The binder covers a surface of strands, helices and loops, with both nonpolar and charged patches, on a DUF6602 domain-containing protein from Streptomyces. All structures and binding outcomes here are computed, not measured.

Target: MAVHEVESYVRQATRKIQAEYERISARAREDPGTAGDEGELNWAEVLRQWLPSSVHVVTKGRILCADGTTSHQVDVVILSENYPAGLLENKMYLASEVLAIFECKLTLKKKHVIDTVERAAKLKRLLYKQNGRDIVYGLLSHSHSWQSKETATERISTLLKEADANHVEHPNEALDLTCVADLATWVSICMSPFGEGEDEFTSGYYRSHSKESRVVDYFDSDSPPTGRMISTLYQQLAAGDKRFMGMSLYFARVGMRGSLICDNAREWHRDEVFRVRNNVRTVM

Starting minibinder: MKNIYISKKNVYLEDGKVYFPGGSYDLTEEQLEKLEKIFEELKEKYGDNPASVFEDFLTAIWEVLFGY

Computed backbone of the complex, before any changes:
Amino acid sequence: MAVHEVESYVRQATRKIQAEYERISARAREDPGTAGDEGELNWAEVLRQWLPSSVHVVTKGRILCADGTTSHQVDVVILSENYPAGLLENKMYLASEVLAIFECKLTLKKKHVIDTVERAAKLKRLLYKQNGRDIVYGLLSHSHSWQSKETATERISTLLKEADANHVEHPNEALDLTCVADLATWVSICMSPFGEGEDEFTSGYYRSHSKESRVVDYFDSDSPPTGRMISTLYQQLAAGDKRFMGMSLYFARVGMRGSLICDNAREWHRDEVFRVRNNVRTVM
Amino acid sequence: MKNIYISKKNVYLEDGKVYFPGGSYDLTEEQLEKLEKIFEELKEKYGDNPASVFEDFLTAIWEVLFGY
Repeated sequence: MAVHEVESYVRQATRKIQAEYERISARAREDPGTAGDEGELNWAEVLRQWLPSSVHVVTKGRILCADGTTSHQVDVVILSENYPAGLLENKMYLASEVLAIFECKLTLKKKHVIDTVERAAKLKRLLYKQNGRDIVYGLLSHSHSWQSKETATERISTLLKEADANHVEHPNEALDLTCVADLATWVSICMSPFGEGEDEFTSGYYRSHSKESRVVDYFDSDSPPTGRMISTLYQQLAAGDKRFMGMSLYFARVGMRGSLICDNAREWHRDEVFRVRNNVRTVM
Repeated sequence: MKNIYISKKNVYLEDGKVYFPGGSYDLTEEQLEKLEKIFEELKEKYGDNPASVFEDFLTAIWEVLFGY
């Protein structure tokens, strides 16, 4: 099977991220604050290169909710093309037109995973109570702090599960994306097993997995972690928003997502996943 | 076709409709039959890997609703 040109573009983007990590890390001990800021700008540029030119990618800001409550500071904010131009520099962004936010790290550590799951759950819960737009919440890191790929993968999966159990009270409050550019991307999914209509639902943090196909597709479509992150971002933005649908469909057709596995599943009852029709049940 | 729930972003298929934040779309009998065929093909492709089946099925729902 011939390699699609989009895969080449994703691999080029991945090499740039790796090169920037090496450059930034070489001087991180001299100035950790600057290293962090450069890593954040690098992720913002990656996002800007892959998102429509009409959206706004800004660094550092807080989300302003309808009741006047503000979020913690987040590293990257993606704003709708409809965002008022005069407010772009305020660093206090109106929640209704925020599409996505990202926390950015150079080297992912245990605390970063735990804190980000907690922060995502709290913000999403607040937005849900206000009937606000659901915001994609992601964690982006250039690399990780564990000794091997296998150890890092197992530890991150376990940390996501444990932090989810402690802080997530509804599947929609989950951290949507966790991308470690030299390792893997995890995607939060909640679903009923094979659509059986049972009262039980399963959520988990699913990551790319090689060689699981048992059908005629003889090539694993292992997208680099950044490619999975980008394609999943479009998929989530396209849910109910036609502006992102065309590219979401294209990325799926060219195999940019790959197959997924989960080893950190959590069970929910149907009544926990959906509002009671006679009474509105608050997610939090 | 049985009800199918992909809770992420509250997108799901129930009783011949696709629900999403802000609304729903009715499926024609032809669209529903097409989705049933696609769902079975995806299950054959991915075996017992439900996440990959549902992720691609969500894509198929949008393709069937909005055409190509």

Below, residues numbered up to 68 are the binder's, and higher numbers are the target's.

## Step 1

Problem: Gly22 has no steady target contact, and Pro50 rests on Met191 and Phe194. How do Gly22→Ala and Pro50→Glu affect predicted binding?

Solution: Positively, giving a new running best. Ala22 grazes Ala239 and Gly240. Glu50 keeps proline's partners, adds Pro193 and hydrogen-bonds to the Phe194 backbone, perhaps securing that target loop.

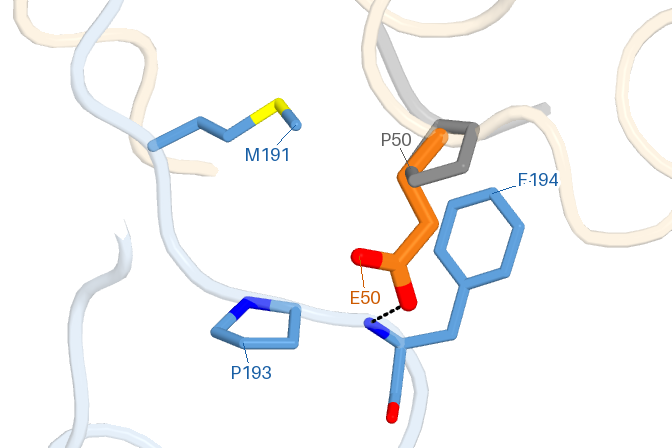
Pro50→Glu, old side chain gray and new orange, with target Met191, Pro193 and Phe194 in blue. Each close-up shows one of several predicted models, with close polar atoms joined by dashes; some don't hold up in repeat predictions, and the text doesn't count them.

## Step 2

Problem: Asn3 hydrogen-bonds to Glu198, Lys45 touches Arg214, and Ser52 hydrogen-bonds to the Leu260 backbone. Do Asn3→Arg, Lys45→Asn and Ser52→Gln compromise binding?

Solution: No, the prediction roughly matches the running best, which stays. Positions 45 and 52 keep their contacts. Arg3 bonds to the Glu198 backbone but approaches the similarly charged Arg270.

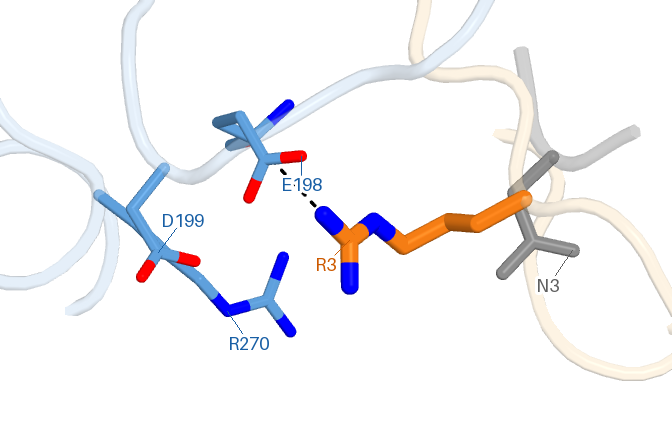
Asn3→Arg beside target Glu198, Asp199 and Arg270.

## Step 3

Problem: Lys8, in the first strand, lies against Ile189, while Ser52 bonds to Leu260. Would Lys8→Tyr and Ser52→Gln be worth keeping?

Solution: Yes, predicted binding improves, and both carry forward. Tyr8 spans Val187, Ile189, Gln235 and Gln236, and Gln52 adds Ser259. The broad ring may fill this site better, though its effect is not isolated.

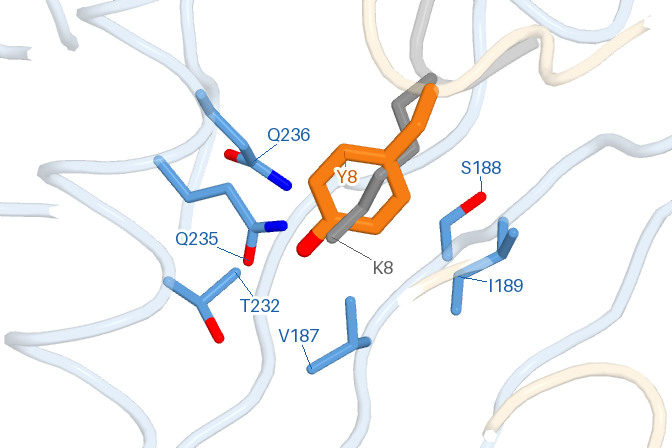
Lys8→Tyr among target Val187, Ile189, Gln235 and Gln236.

## Step 4

Problem: Ser7 pairs backbones with Cys190. Thr59, in the second helix, touches Leu249 and hydrogen-bonds to Arg257. Do Ser7→Ala and Thr59→Asp weaken or strengthen binding?

Solution: They strengthen it in the model and are kept. Ala7 preserves the pairing. Asp59 makes a salt bridge with Arg257 and a hydrogen bond to Gln235, suggesting that negative charge suits this spot.

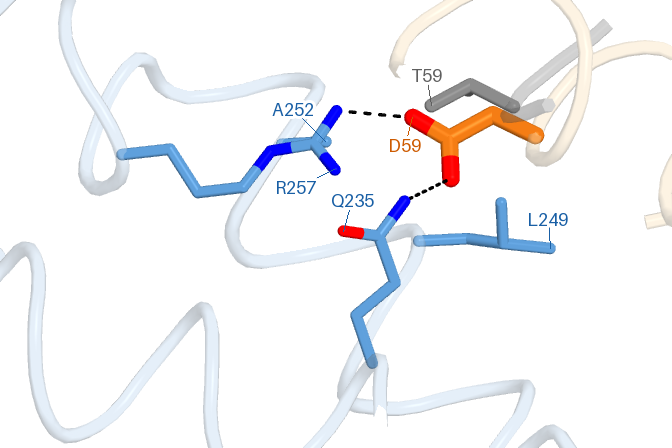
Thr59→Asp near target Gln235, Leu249 and Arg257.

## Step 5

Problem: Tyr12 touches Val283, Phe20 grazes Ala239, and Leu58 meets Gln235. Terminal Tyr68 contacts Met245, Gly246, Leu249 and Arg253. What is the effect of Tyr12→Val, Phe20→Ser, Leu58→Val and Tyr68→Leu?

Solution: Positive for predicted binding, so all are adopted. Ser20 hydrogen-bonds to the Ala239 backbone and Ala22 settles against Gly240, possibly outweighing reduced contact at positions 58 and 68. Val12 still touches Val283.

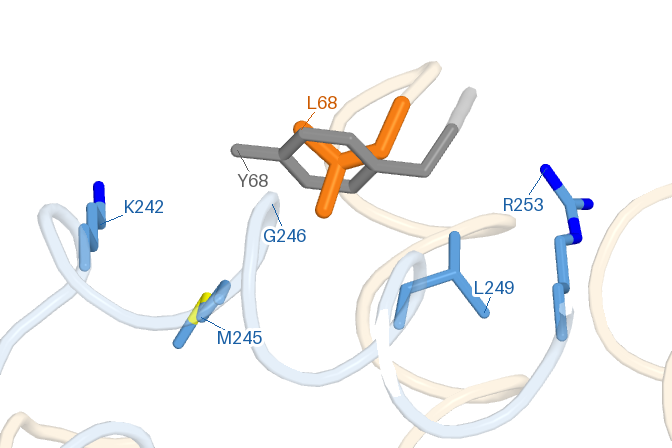
Tyr68→Leu with target Met245, Gly246, Leu249 and Arg253.

## Step 6

Problem: Lys45 skims Tyr218 and Phe219. Asp59 and Glu63 touch Leu249 and pair with Arg257 and Arg253, respectively. Do Lys45→Leu, Asp59→Trp and Glu63→Asp compromise binding?

Solution: Yes, predicted binding falls far below the running best. Leu45 has no steady contact, and Asp63 keeps its salt bridge but leaves Leu249. Trp59 lies across the target helices without aspartate's salt bridge or hydrogen bonds, probably a costly trade.

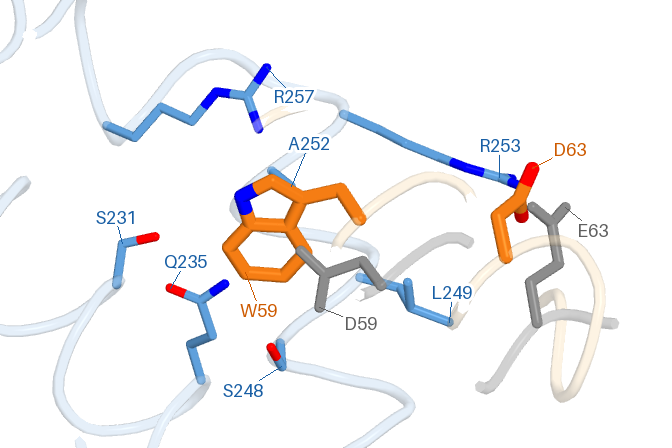
Asp59→Trp and Glu63→Asp facing target Gln235, Leu249, Arg253 and Arg257.

## Step 7

Problem: Ile6 brushes Ser192, Leu13 has no steady target contact, and Phe54 leans on Met191 and Phe194. Would Ile6→Phe, Leu13→Val and Phe54→Ser be worth keeping?

Solution: Yes, computed binding improves, making this the running best. Phe6 and Val13 make no lasting target contact, and Ser54 only grazes its neighbours, so the contacts do not explain the gain.

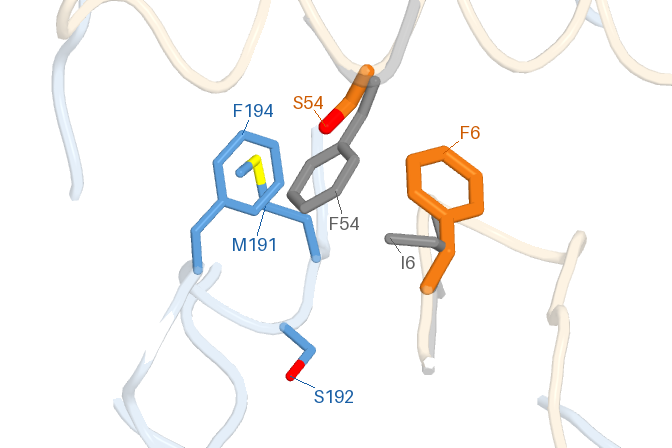
Phe54→Ser and Ile6→Phe with target Met191, Ser192 and Phe194.

## Step 8

Problem: Tyr8 touches Ile189 and Met191, Glu50 holds the Phe194 loop, and Asp59 bonds to Gln235, Ser248 and Arg257. Do Tyr8→Lys, Glu50→Pro and Asp59→Thr weaken or strengthen binding?

Solution: They greatly weaken predicted binding and are dropped. Lys8 finds hydrogen bonds to Gln235 and Cys190, but Pro50 loses the bond to Phe194, and Thr59 retains only Leu249. Those polar losses likely outweigh the gains.

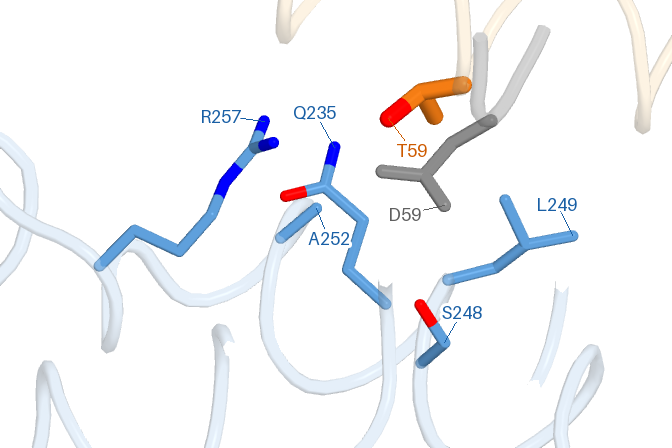
Asp59→Thr near target Gln235, Ser248, Leu249 and Arg257.

## Step 9

Problem: Pro21 sits on Ala239, Lys43 lies against Phe194, and Asn49 hydrogen-bonds to the Leu260 backbone. What is the effect of Pro21→Val, Lys43→Tyr and Asn49→Asp?

Solution: Negative, by prediction, so the running best stands. Tyr43 keeps Phe194, but loop residues Val21 and Asp49 make only glancing contact. Aspartate lacks asparagine's side-chain donor, which may explain the lost hydrogen bond.

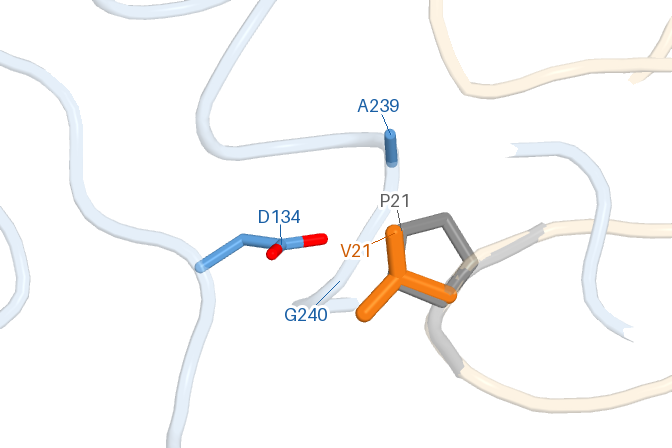
Pro21→Val beside target Asp134, Ala239 and Gly240.

## Step 10

Problem: On the second helix, Glu55 pairs with Arg228 and Arg257, while Trp62 covers Ala239 and Met245. Do Glu55→Leu and Trp62→Gln compromise binding?

Solution: Yes, severely in the model, and neither is kept. Leu55 touches Arg257 and Leu260 but cannot form salt bridges, and Gln62 retains only Met245. Lost charge pairing and lost aromatic surface could both contribute.

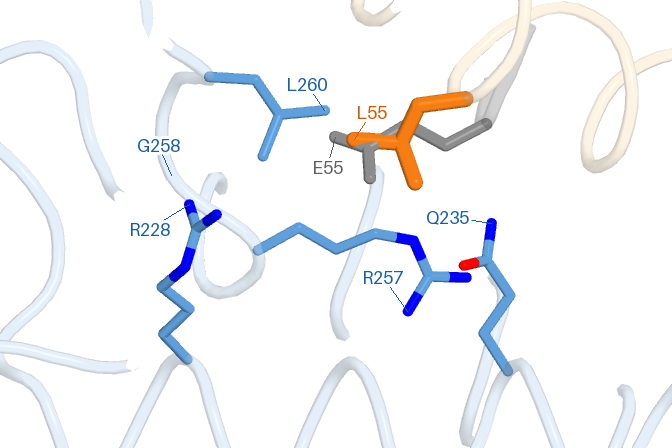
Glu55→Leu among target Arg228, Gln235, Arg257 and Leu260.

## Step 11

Problem: Lys9 pairs with Asp176, touches Gln236 and bonds to the Ser188 and Cys190 backbones. Asp59 pairs with Arg257. Would Lys9→Leu and Asp59→Ser be worth keeping?

Solution: No, predicted binding declines sharply. Leu9 keeps the Cys190 bond and touches Ile189, while Ser59 merely hydrogen-bonds to Arg257. Both salt bridges vanish, a plausible cause.

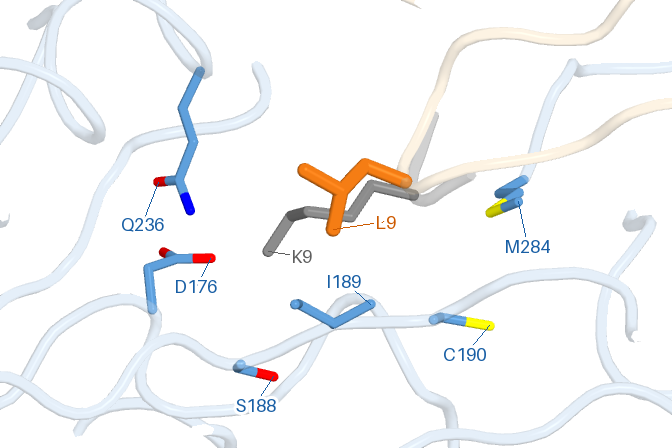
Lys9→Leu near target Asp176, Ser188, Ile189 and Cys190.

## Step 12

Problem: Lys9 pairs with Asp176, and loop residue Ala22 rests on Gly240. Do Lys9→Arg and Ala22→Asn weaken or strengthen binding?

Solution: Neither; predicted binding is about steady, and the running best remains. Arg9 reproduces lysine's contacts, suggesting that either positive side chain serves. Asn22 adds hydrogen bonds to the Ala239 backbone without evident benefit.

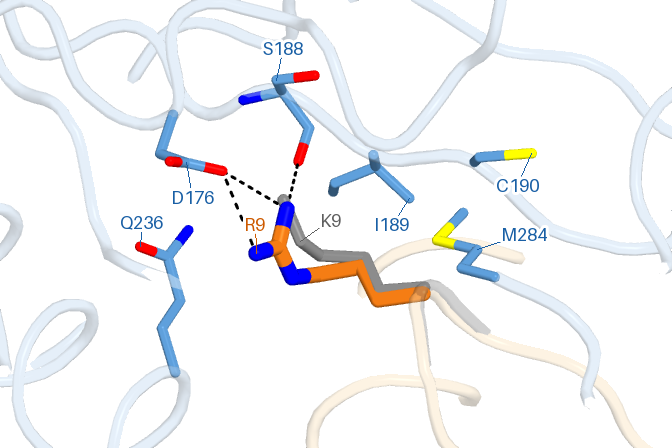
Lys9→Arg with target Asp176, Ser188, Cys190 and Gln236.

## Step 13

Problem: Ala7 now pairs backbones with Ser192 and touches Phe201, while Glu50 contacts Met191, Pro193 and Phe194. What is the effect of Ala7→Ser and Glu50→Pro?

Solution: Negative for computed binding, so both are discarded. Ser7 keeps alanine's contacts, whereas Pro50 retains only Met191. Releasing the Phe194 loop seems the likelier cause.

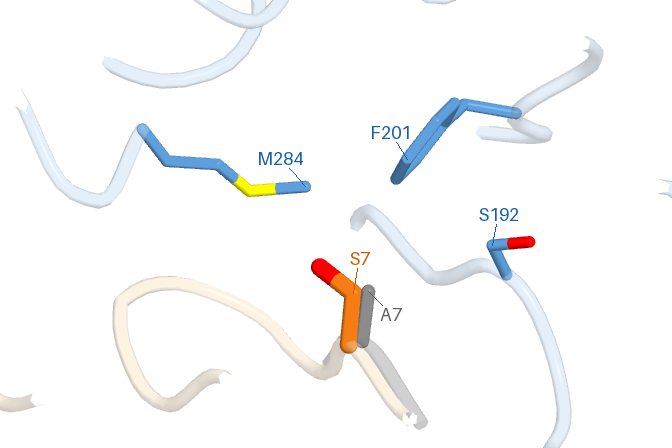
Ala7→Ser beside target Ser192, Phe201 and Met284.

## Step 14

Problem: Val12, in the second strand, touches Phe274 and Val283, and Asp56 pairs with Arg257. Do Val12→Trp and Asp56→Leu compromise binding?

Solution: No, the prediction is level with the running best, which stays. Trp12 adds Thr282, and Leu56 exchanges the salt bridge for contact with Ala252. Neighbouring Glu55 and Asp59 may suffice for Arg257.

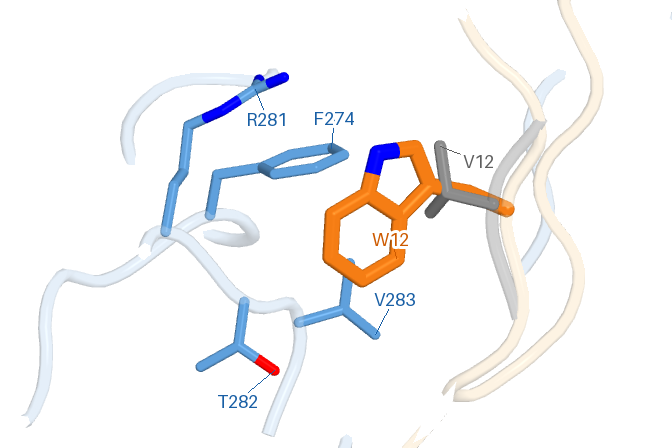
Val12→Trp near target Phe274, Thr282 and Val283.

## What does this target want?

The overall best design comes from step 7 and is predicted to bind far better than the start, with a confidently modelled interface. It combines the changes from steps 1, 3, 4, 5 and 7.

Final sequence: MKNIYFAYKNVVVEDGKVYSPAGSYDLTEEQLEKLEKIFEELKEKYGDNEAQVSEDFVDAIWEVLFGL

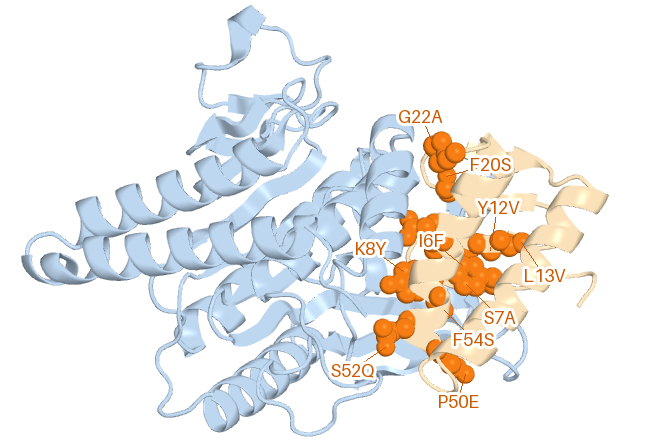
The final complex, target pale blue and binder pale orange, with side chains that differ from the start as orange spheres.

Because changes come in groups, each position's role is inferred. The predictions favor acidic side chains on the binder's second helix: Glu55 and Asp59 facing target Arg228 and Arg257, and Glu63 facing Arg253. Beside them, Trp62 and Phe66 supply aromatic surface against Met245, while Glu50 holds the Phe194 loop.

Along the target's strands, they favor backbone pairing, a small residue at binder position 7, tyrosine at 8, and lysine or arginine at 9 for Asp176. Compact Ser20, Pro21 and Ala22 suit target Ala239 and Gly240, and Asn49 suits the Leu260 backbone. Positions 12, 22 and 56 appear tolerant.

The predictions disfavor combinations that remove the charge at 9, 55 or 59, restore proline at 50, or loosen the loops at 21 and 49. Extra nonpolar bulk at 59 appears a poor substitute for its salt bridge and hydrogen bonds.